# Side-chain replacements in a minibinder against a *Streptomyces* peptidoglycan-binding protein

The target was a peptidoglycan-binding protein from an unclassified *Streptomyces*, possibly a single domain of it.

Target sequence: MNTGSADRNTIGLGSTGPEVEDLQQRLGQLYLYLGSADGIFTRDVQVALSRFQKARNIPEELGTYGPMTRGALVAETDSSDRDSYAQAAPRGRNR

Starting binder sequence: SEAEERRMLEEASRELNSLIPRLHEAGKRARDIPEQRRMMREAKRVLQQAMDTDDALERNEFDPRRFEELLRLLRELKRLIEDFERAVA

In silico complex, binder last:
Amino acid sequence: MNTGSADRNTIGLGSTGPEVEDLQQRLGQLYLYLGSADGIFTRDVQVALSRFQKARNIPEELGTYGPMTRGALVAETDSSDRDSYAQAAPRGRNR
Amino acid sequence: SEAEERRMLEEASRELNSLIPRLHEAGKRARDIPEQRRMMREAKRVLQQAMDTDDALERNEFDPRRFEELLRLLRELKRLIEDFERAVA
């Protein structure tokens, strides 16, 4: 029986774990998810993810973290860096 | 009409989605000082309320009161972002 096989690479509402924590941190870097990166995929995470997907025209199911969404999100964000303005960044750079 | 309501909601959602990267870019310039931390925290709080309101409008039958609230939140969010942009400039 081939039930649930499509979910192996897709994270969504109700998912938990370190990949959800990483997702939350990356969405937080883009200010789309403003809650705790606690590794629990809640409705707030689903809304944030949907907004990202719409803004980037990603053709995957809204609110689920599929391969195309993951690729786009990782390309725009840094690994595990929440809100880098609070990091000990070098001073004196002008923009 | 329903077509006009959809157009208005789409325009409001597009404005919301354009404000998020503005806040993000301004945040990159922020210094770690109490006033700027407070300004960012307030902007994030209003941003969350706007995103929640926008989602509720999209997921449910159109509610004119909720749409008016979205517009109010967007005006407040834009003001907070503009103030923050000036503070970090």

All structures and changes in binding described here were computed, not measured.

## Helix 1 near target Arg51

Round 1 introduced Ser13Asp and Ala43Ile into the starting binder, at positions with no stable target contact. The variant was a far better predicted binder and became the incumbent, the design on which further replacements were made. Asp13 formed a salt bridge with target Arg51, while Ile43 made no lasting contact. The binder shifted, losing a hydrogen bond from His24 to the backbone of target Gln29 and a salt bridge from Asp55 to target Arg43. The new charge pair plausibly helped, but neither replacement was tested alone.

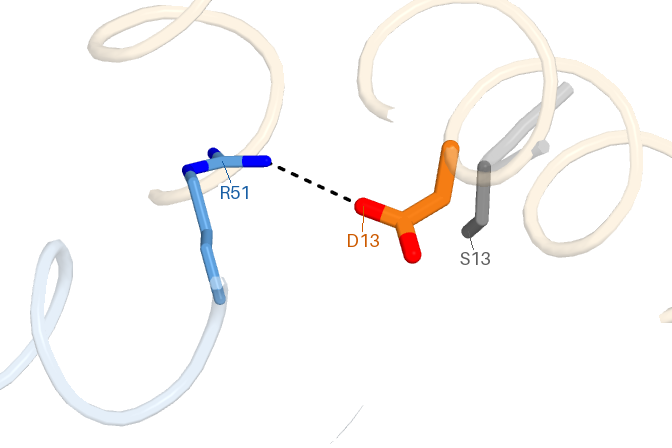
Ser13Asp beside target Arg51, with the old side chain in gray, the new one in orange and the target in blue. These views use one predicted model apiece and draw its polar contacts as dashes; only those that persist from model to model count as bonds in the text.

Round 2 made the replacement Pro21Ala in helix 1, where the proline had no persistent target partner. It was computed to be favorable and was carried forward. Alanine had no partner either, although the binder moved and Met51 stopped packing against target Arg51. The contacts did not explain the gain; alanine may have steadied the helix by restoring the backbone hydrogen-bond donor that proline lacks.

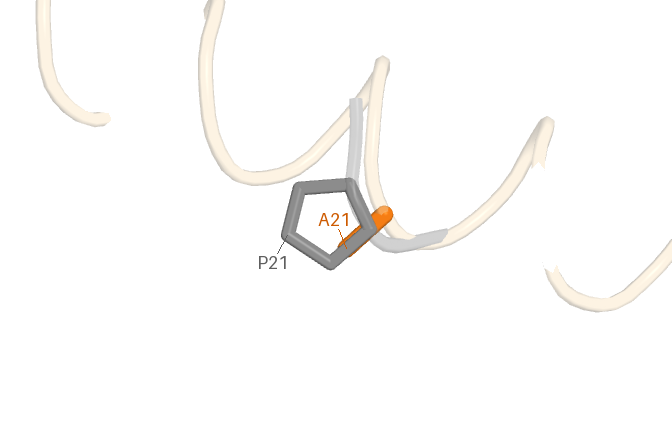
Pro21Ala, with no target residue near enough to draw.

In round 3, Asn17Thr replaced a side chain that hydrogen-bonded to and lay against target Arg51. Predicted binding was essentially unchanged, and the incumbent stayed. Threonine only grazed target Arg51 and Ala55, suggesting that the asparagine's hydrogen bond was dispensable.

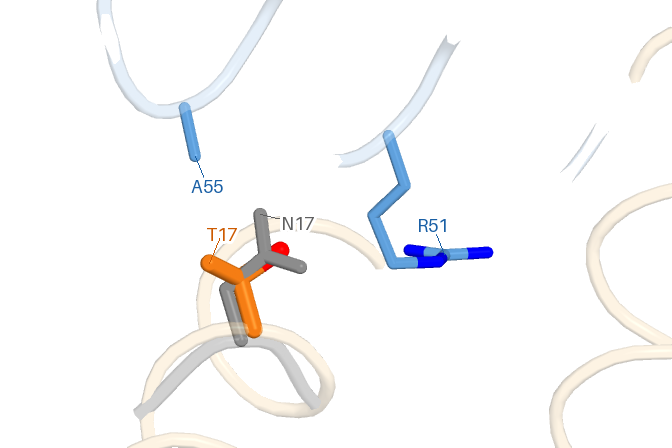
Asn17Thr with target Arg51 and Ala55.

## The target's Tyr31–Leu34 loop and its surroundings

Round 4 combined Leu47Phe and Glu58Thr in helix 2. Leu47 had rested against target Leu34, and Glu58 had formed a salt bridge with target Lys54. The variant was predicted to bind far more weakly and was discarded. Phe47 still met target Leu34, but the salt bridge was gone, and the binder moved so that Met51 left target Leu34. Either the ring's bulk or the lost charge pair could have been responsible.

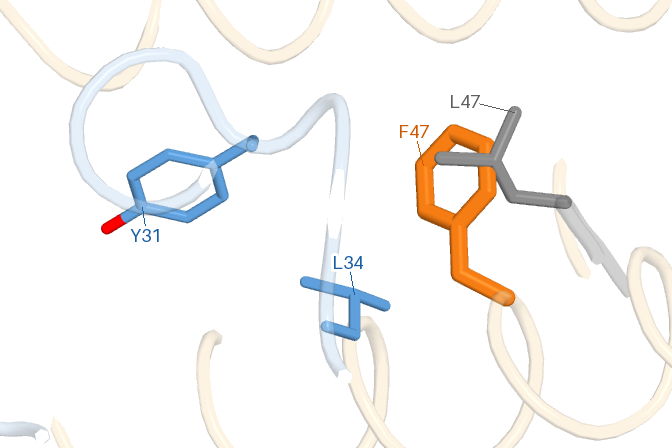
Leu47Phe with target Tyr31 and Leu34.

Round 5 paired Ile20Val with Asp52Tyr. Ile20 had contacted target Tyr31 and Leu32, while Asp52 lay near the like-charged target Asp44. The pair was computed to be strongly unfavorable and was dropped. Val20 kept both partners, Tyr52 brushed target Asp44, and Met51 lost target Leu34. Any relief of charge repulsion was apparently outweighed, perhaps by looser packing around valine or a poorly accommodated tyrosine.

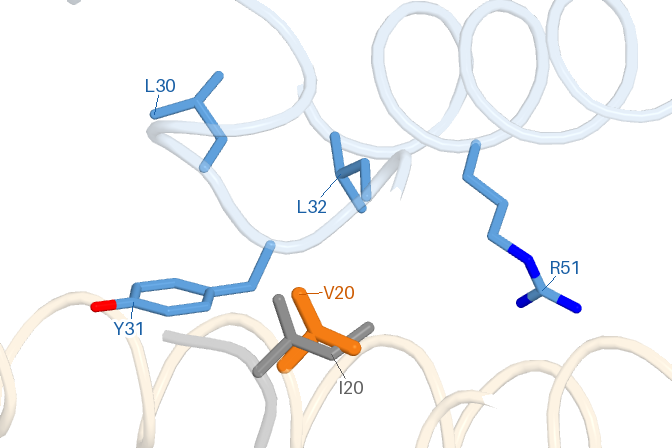
Ile20Val with target Leu30, Tyr31, Leu32 and Arg51.

Leu23Phe and Gln48Trp, in round 6, altered residues lying against target Tyr31 and Leu34, respectively. The result was a much poorer predicted binder, and the incumbent stood. Both rings retained the original partners, so the contacts offered no clear explanation, though the larger side chains may have fitted the loop less well.

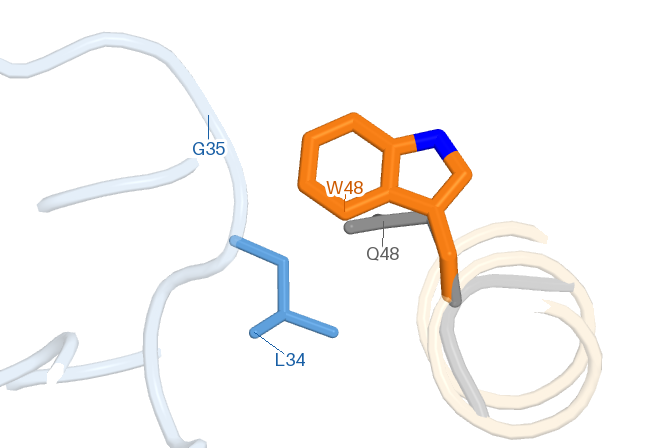
Gln48Trp with target Leu34 and Gly35, the earlier binder superimposed on the new pose.

Round 7 tested Leu23Tyr with Gly27Lys. Leu23 had packed against target Tyr31, which Gly27 only just reached. Computed to be highly unfavorable, the pair was rejected. The variant could not be placed reliably on the target, leaving its contacts unknown. Two larger, more polar side chains may have crowded the space occupied by target Tyr31.

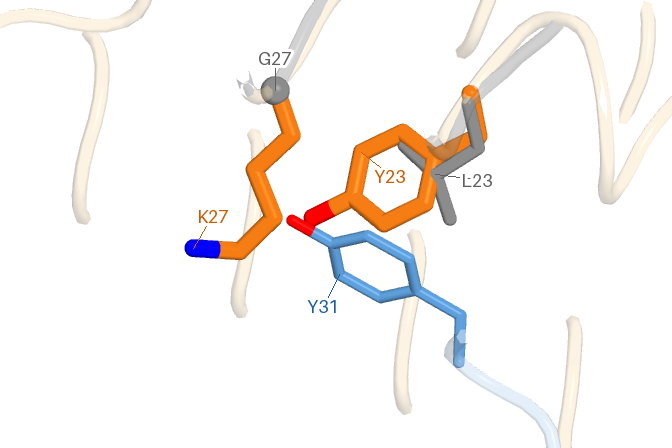
Gly27Lys and Leu23Tyr near target Tyr31, the variant superimposed on the earlier design's pose.

In round 8, Lys44Glu and Leu47Glu replaced two residues that touched target Leu34, the lysine also contacting target Tyr31. This variant was predicted to bind much more weakly and was set aside. No dependable binding arrangement emerged. Carboxylates are costly to remove from water and probably suited this largely nonpolar patch poorly.

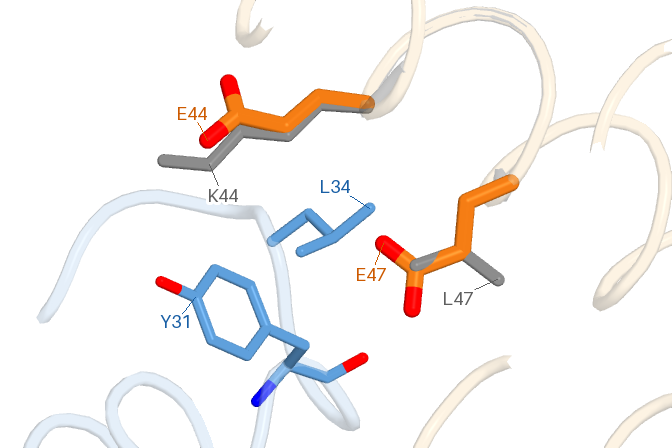
Lys44Glu and Leu47Glu near target Tyr31 and Leu34, the variant superimposed on the earlier design's pose.

Round 9 examined Arg14Gln, at a helix 1 position without a steady target contact. The replacement was computed to be about neutral and was not kept. Glutamine also stayed clear of the target, consistent with a position that contributed little to the interface.

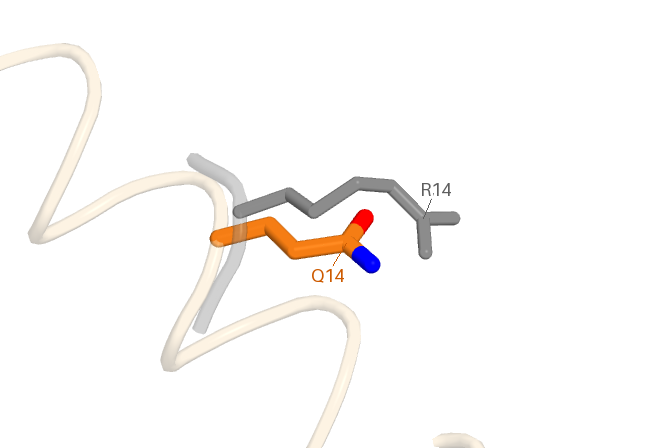
Arg14Gln, with no target residue within drawing range.

Asp54Tyr, in round 10, replaced a helix 2 residue that formed a salt bridge with target Arg51. The variant was a comparable predicted binder, so the incumbent remained. Tyrosine made only glancing contact with that arginine. The bridge may have been expendable because binder Asp13 also paired with it.

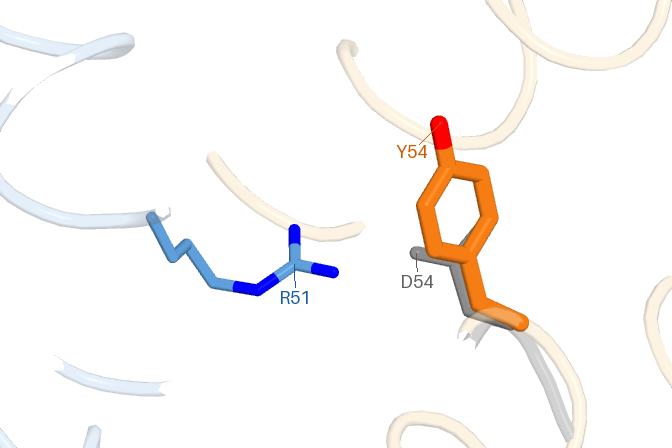
Asp54Tyr with target Arg51, the earlier binder superimposed on the new pose.

Round 11 joined Leu47Tyr, at the contact with target Leu34, to Asp54Glu, at the salt bridge with target Arg51. A far poorer predicted binder resulted and was discarded. Both interactions persisted, and Met40 gained contact with target Tyr85. Because position 54 had tolerated a more drastic change, the ring at 47 was the likelier cause, although it was not isolated.

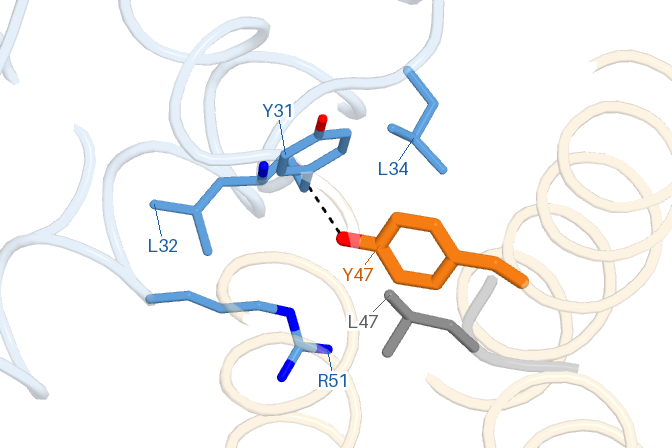
Leu47Tyr with target Tyr31, Leu32, Leu34 and Arg51.

Round 12 brought Leu23Pro and Leu47Met to the leucines that met target Tyr31 and Leu34, respectively. The combination was computed to be very unfavorable and was dropped. In a shifted pose, both new residues touched target Tyr31, while Ile20 and His24 lost it. Ile20 and Met51 now lay against target Arg51, Asn17 lost its hydrogen bond to that residue, and His24 bonded to the backbone of target Glu76. Proline may have distorted helix 1, though methionine could also have contributed.

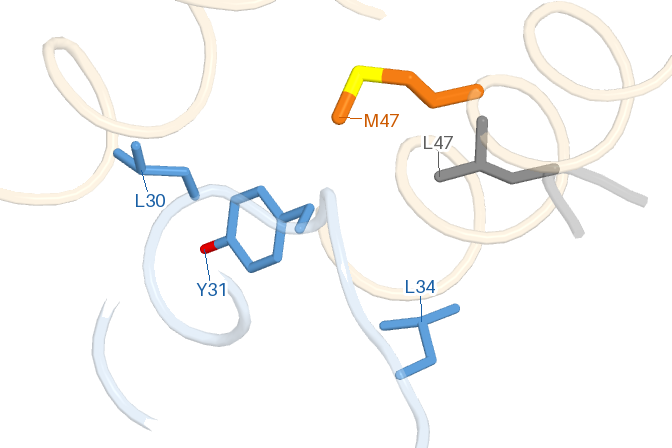
Leu47Met with target Leu30, Tyr31 and Leu34.

In round 13, Leu47His alone changed the residue resting on target Leu34. The variant was predicted to bind far more weakly and was not retained. Histidine kept that contact and added a hydrogen bond to the backbone of target Tyr31, but Lys44 no longer packed against that tyrosine. Together with the earlier variants, this suggested that position 47 needed leucine's branched, nonpolar shape.

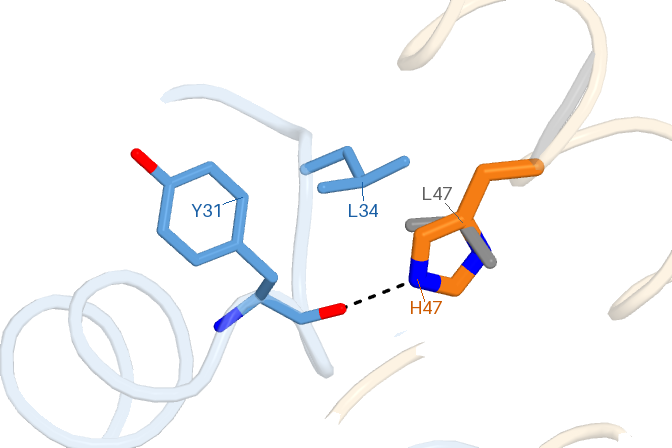
Leu47His with target Tyr31 and Leu34, the earlier binder superimposed on the new pose.

Round 14 tried Gln48Phe, at the neighboring contact with target Leu34. It gave a much poorer predicted binder, leaving the incumbent in place. Phenylalanine maintained the contact, and Asp55 gained a salt bridge with target Arg51. Neither observation explained the loss, but alongside round 6 the result suggested that aromatic bulk was poorly tolerated at position 48.

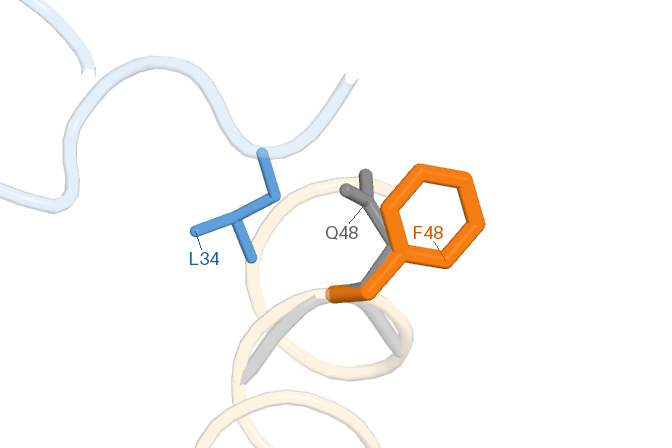
Gln48Phe with target Leu34, the earlier binder superimposed on the new pose.

## The target's Arg51–Ala55 surface and the interface rim

Round 15 combined Asn17Thr with Met51Ile. Asn17 had hydrogen-bonded to and packed against target Arg51, and Met51 had contacted target Leu32 and Leu34. The variant was predicted to bind more tightly and became the incumbent. Thr17 kept both of the asparagine's interactions, whereas Ile51 only skimmed target Leu32 and Val47. As the binder shifted, Asp13 gained a backbone hydrogen bond with target Arg51 and a salt bridge with target Lys54. Since Asn17Thr alone had been neutral, Ile51 probably enabled the gain, by itself or together with threonine.

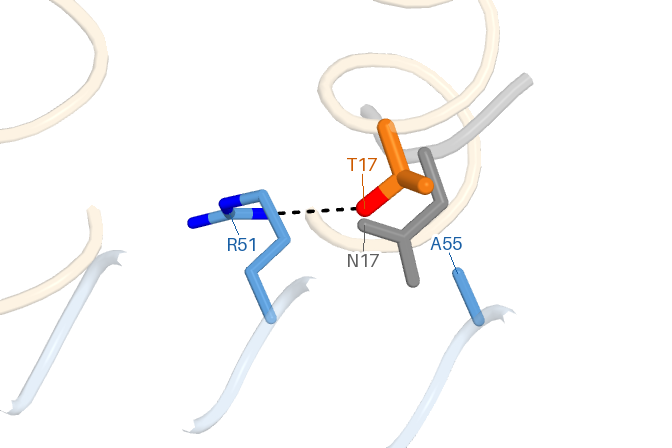
Asn17Thr beside target Arg51 and Ala55.

Lys28Arg, in round 16, exchanged a helix 1 residue that had no regular target partner. Predicted binding stayed about level, and lysine was retained. Although the pose moved, arginine found no partner either, which probably explained the lack of effect.

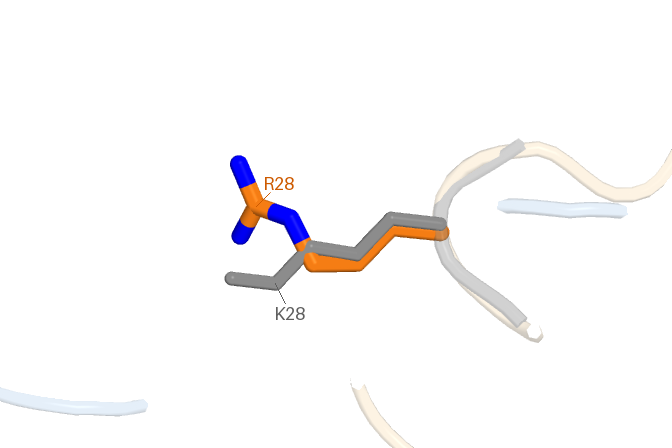
Lys28Arg, with no target residue close enough to show.

Round 17 made Gly27Ala, where glycine lightly touched target Tyr31. It was computed to be roughly neutral and was not adopted. Alanine packed against that tyrosine, and in the adjusted pose His24 hydrogen-bonded to the backbone of target Gln29, while Thr17 lost its packing against target Arg51. These changes may have offset one another.

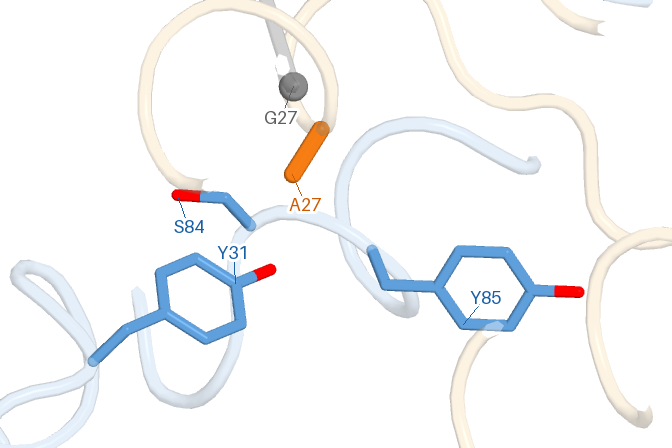
Gly27Ala with target Tyr31, Ser84 and Tyr85.

Round 18 coupled Leu16Phe with Ala30Pro. Leu16 had lain against target Arg51, and Ala30, in a binder loop, had no stable contact. The variant was a poorer predicted binder and was rejected. Phe16 still met target Arg51, Pro30 grazed target Ser84, and Leu47 reached target Tyr31. However, the binder moved, Asp13 and Thr17 lost their hydrogen bonds with target Arg51, and Asp13 lost its bridge to target Lys54. Disruption of this polar network, by either replacement, was a likely cause.

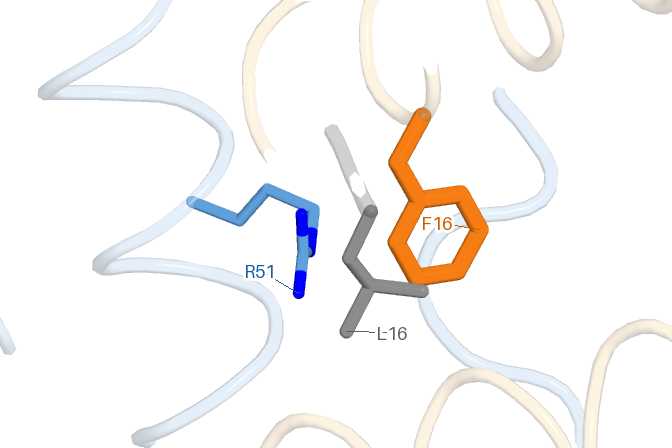
Leu16Phe with target Arg51.

In round 19, Asp13Trp replaced the residue that formed salt bridges with target Arg51 and Lys54 and a backbone hydrogen bond with the former. The variant was predicted to bind about as tightly, and the incumbent was kept. Tryptophan spread across target Arg51, Lys54 and Ala55; with the accompanying shift, Gln48 regained target Leu34 and Thr17 stopped packing against target Arg51. Packing an aromatic ring against these long basic side chains apparently compensated for the lost charge pairs.

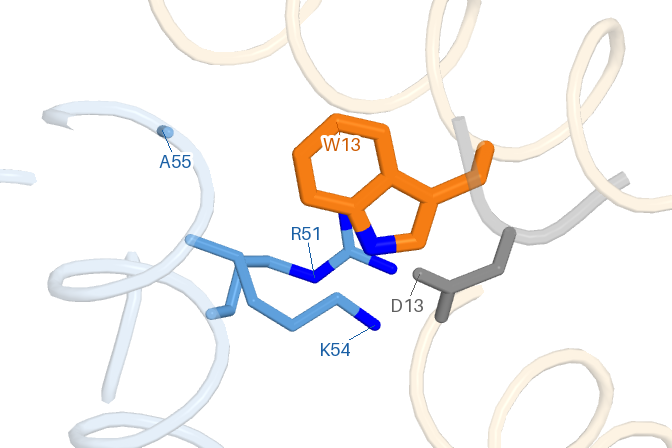
Asp13Trp with target Arg51, Lys54 and Ala55.

## The interface as a whole

The best design came from round 15 and carried Ser13Asp, Asn17Thr, Pro21Ala, Ala43Ile and Met51Ile. It was a far better predicted binder than the starting design, and its interface was modelled with confidence.

Final binder sequence: SEAEERRMLEEADRELTSLIARLHEAGKRARDIPEQRRMMREIKRVLQQAIDTDDALERNEFDPRRFEELLRLLRELKRLIEDFERAVA

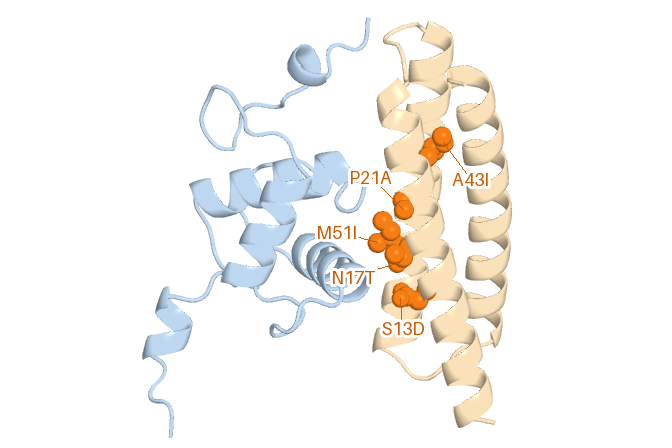
The whole final complex, with the target in pale blue, the binder in pale orange and side chains that differ from the start as orange spheres.

Against target Tyr31, Leu32 and Leu34, the predictions favored keeping the packing supplied by binder Ile20, Leu23, His24, Met40, Lys44 and Leu47, mostly through aliphatic carbon. Single replacements supported leucine at 47 and the neighboring glutamine at 48. Evidence for positions 20, 23 and 44 came only from pairs, and 24 and 40 were never varied.

Around target Arg51 and Lys54, the predictions favored an acidic or broadly packing residue at binder position 13, supported by Leu16 and a small hydrogen-bonding residue at 17, with Thr17 best accompanied by Ile51. Binder Asp54 supplied a replaceable salt bridge to target Arg51, and Asp55 an untested one to target Arg43. The computed results argued against proline within helix 1, aromatic side chains at 47 or 48 and, less certainly, rings at 23 or acidic residues facing the target's nonpolar loop.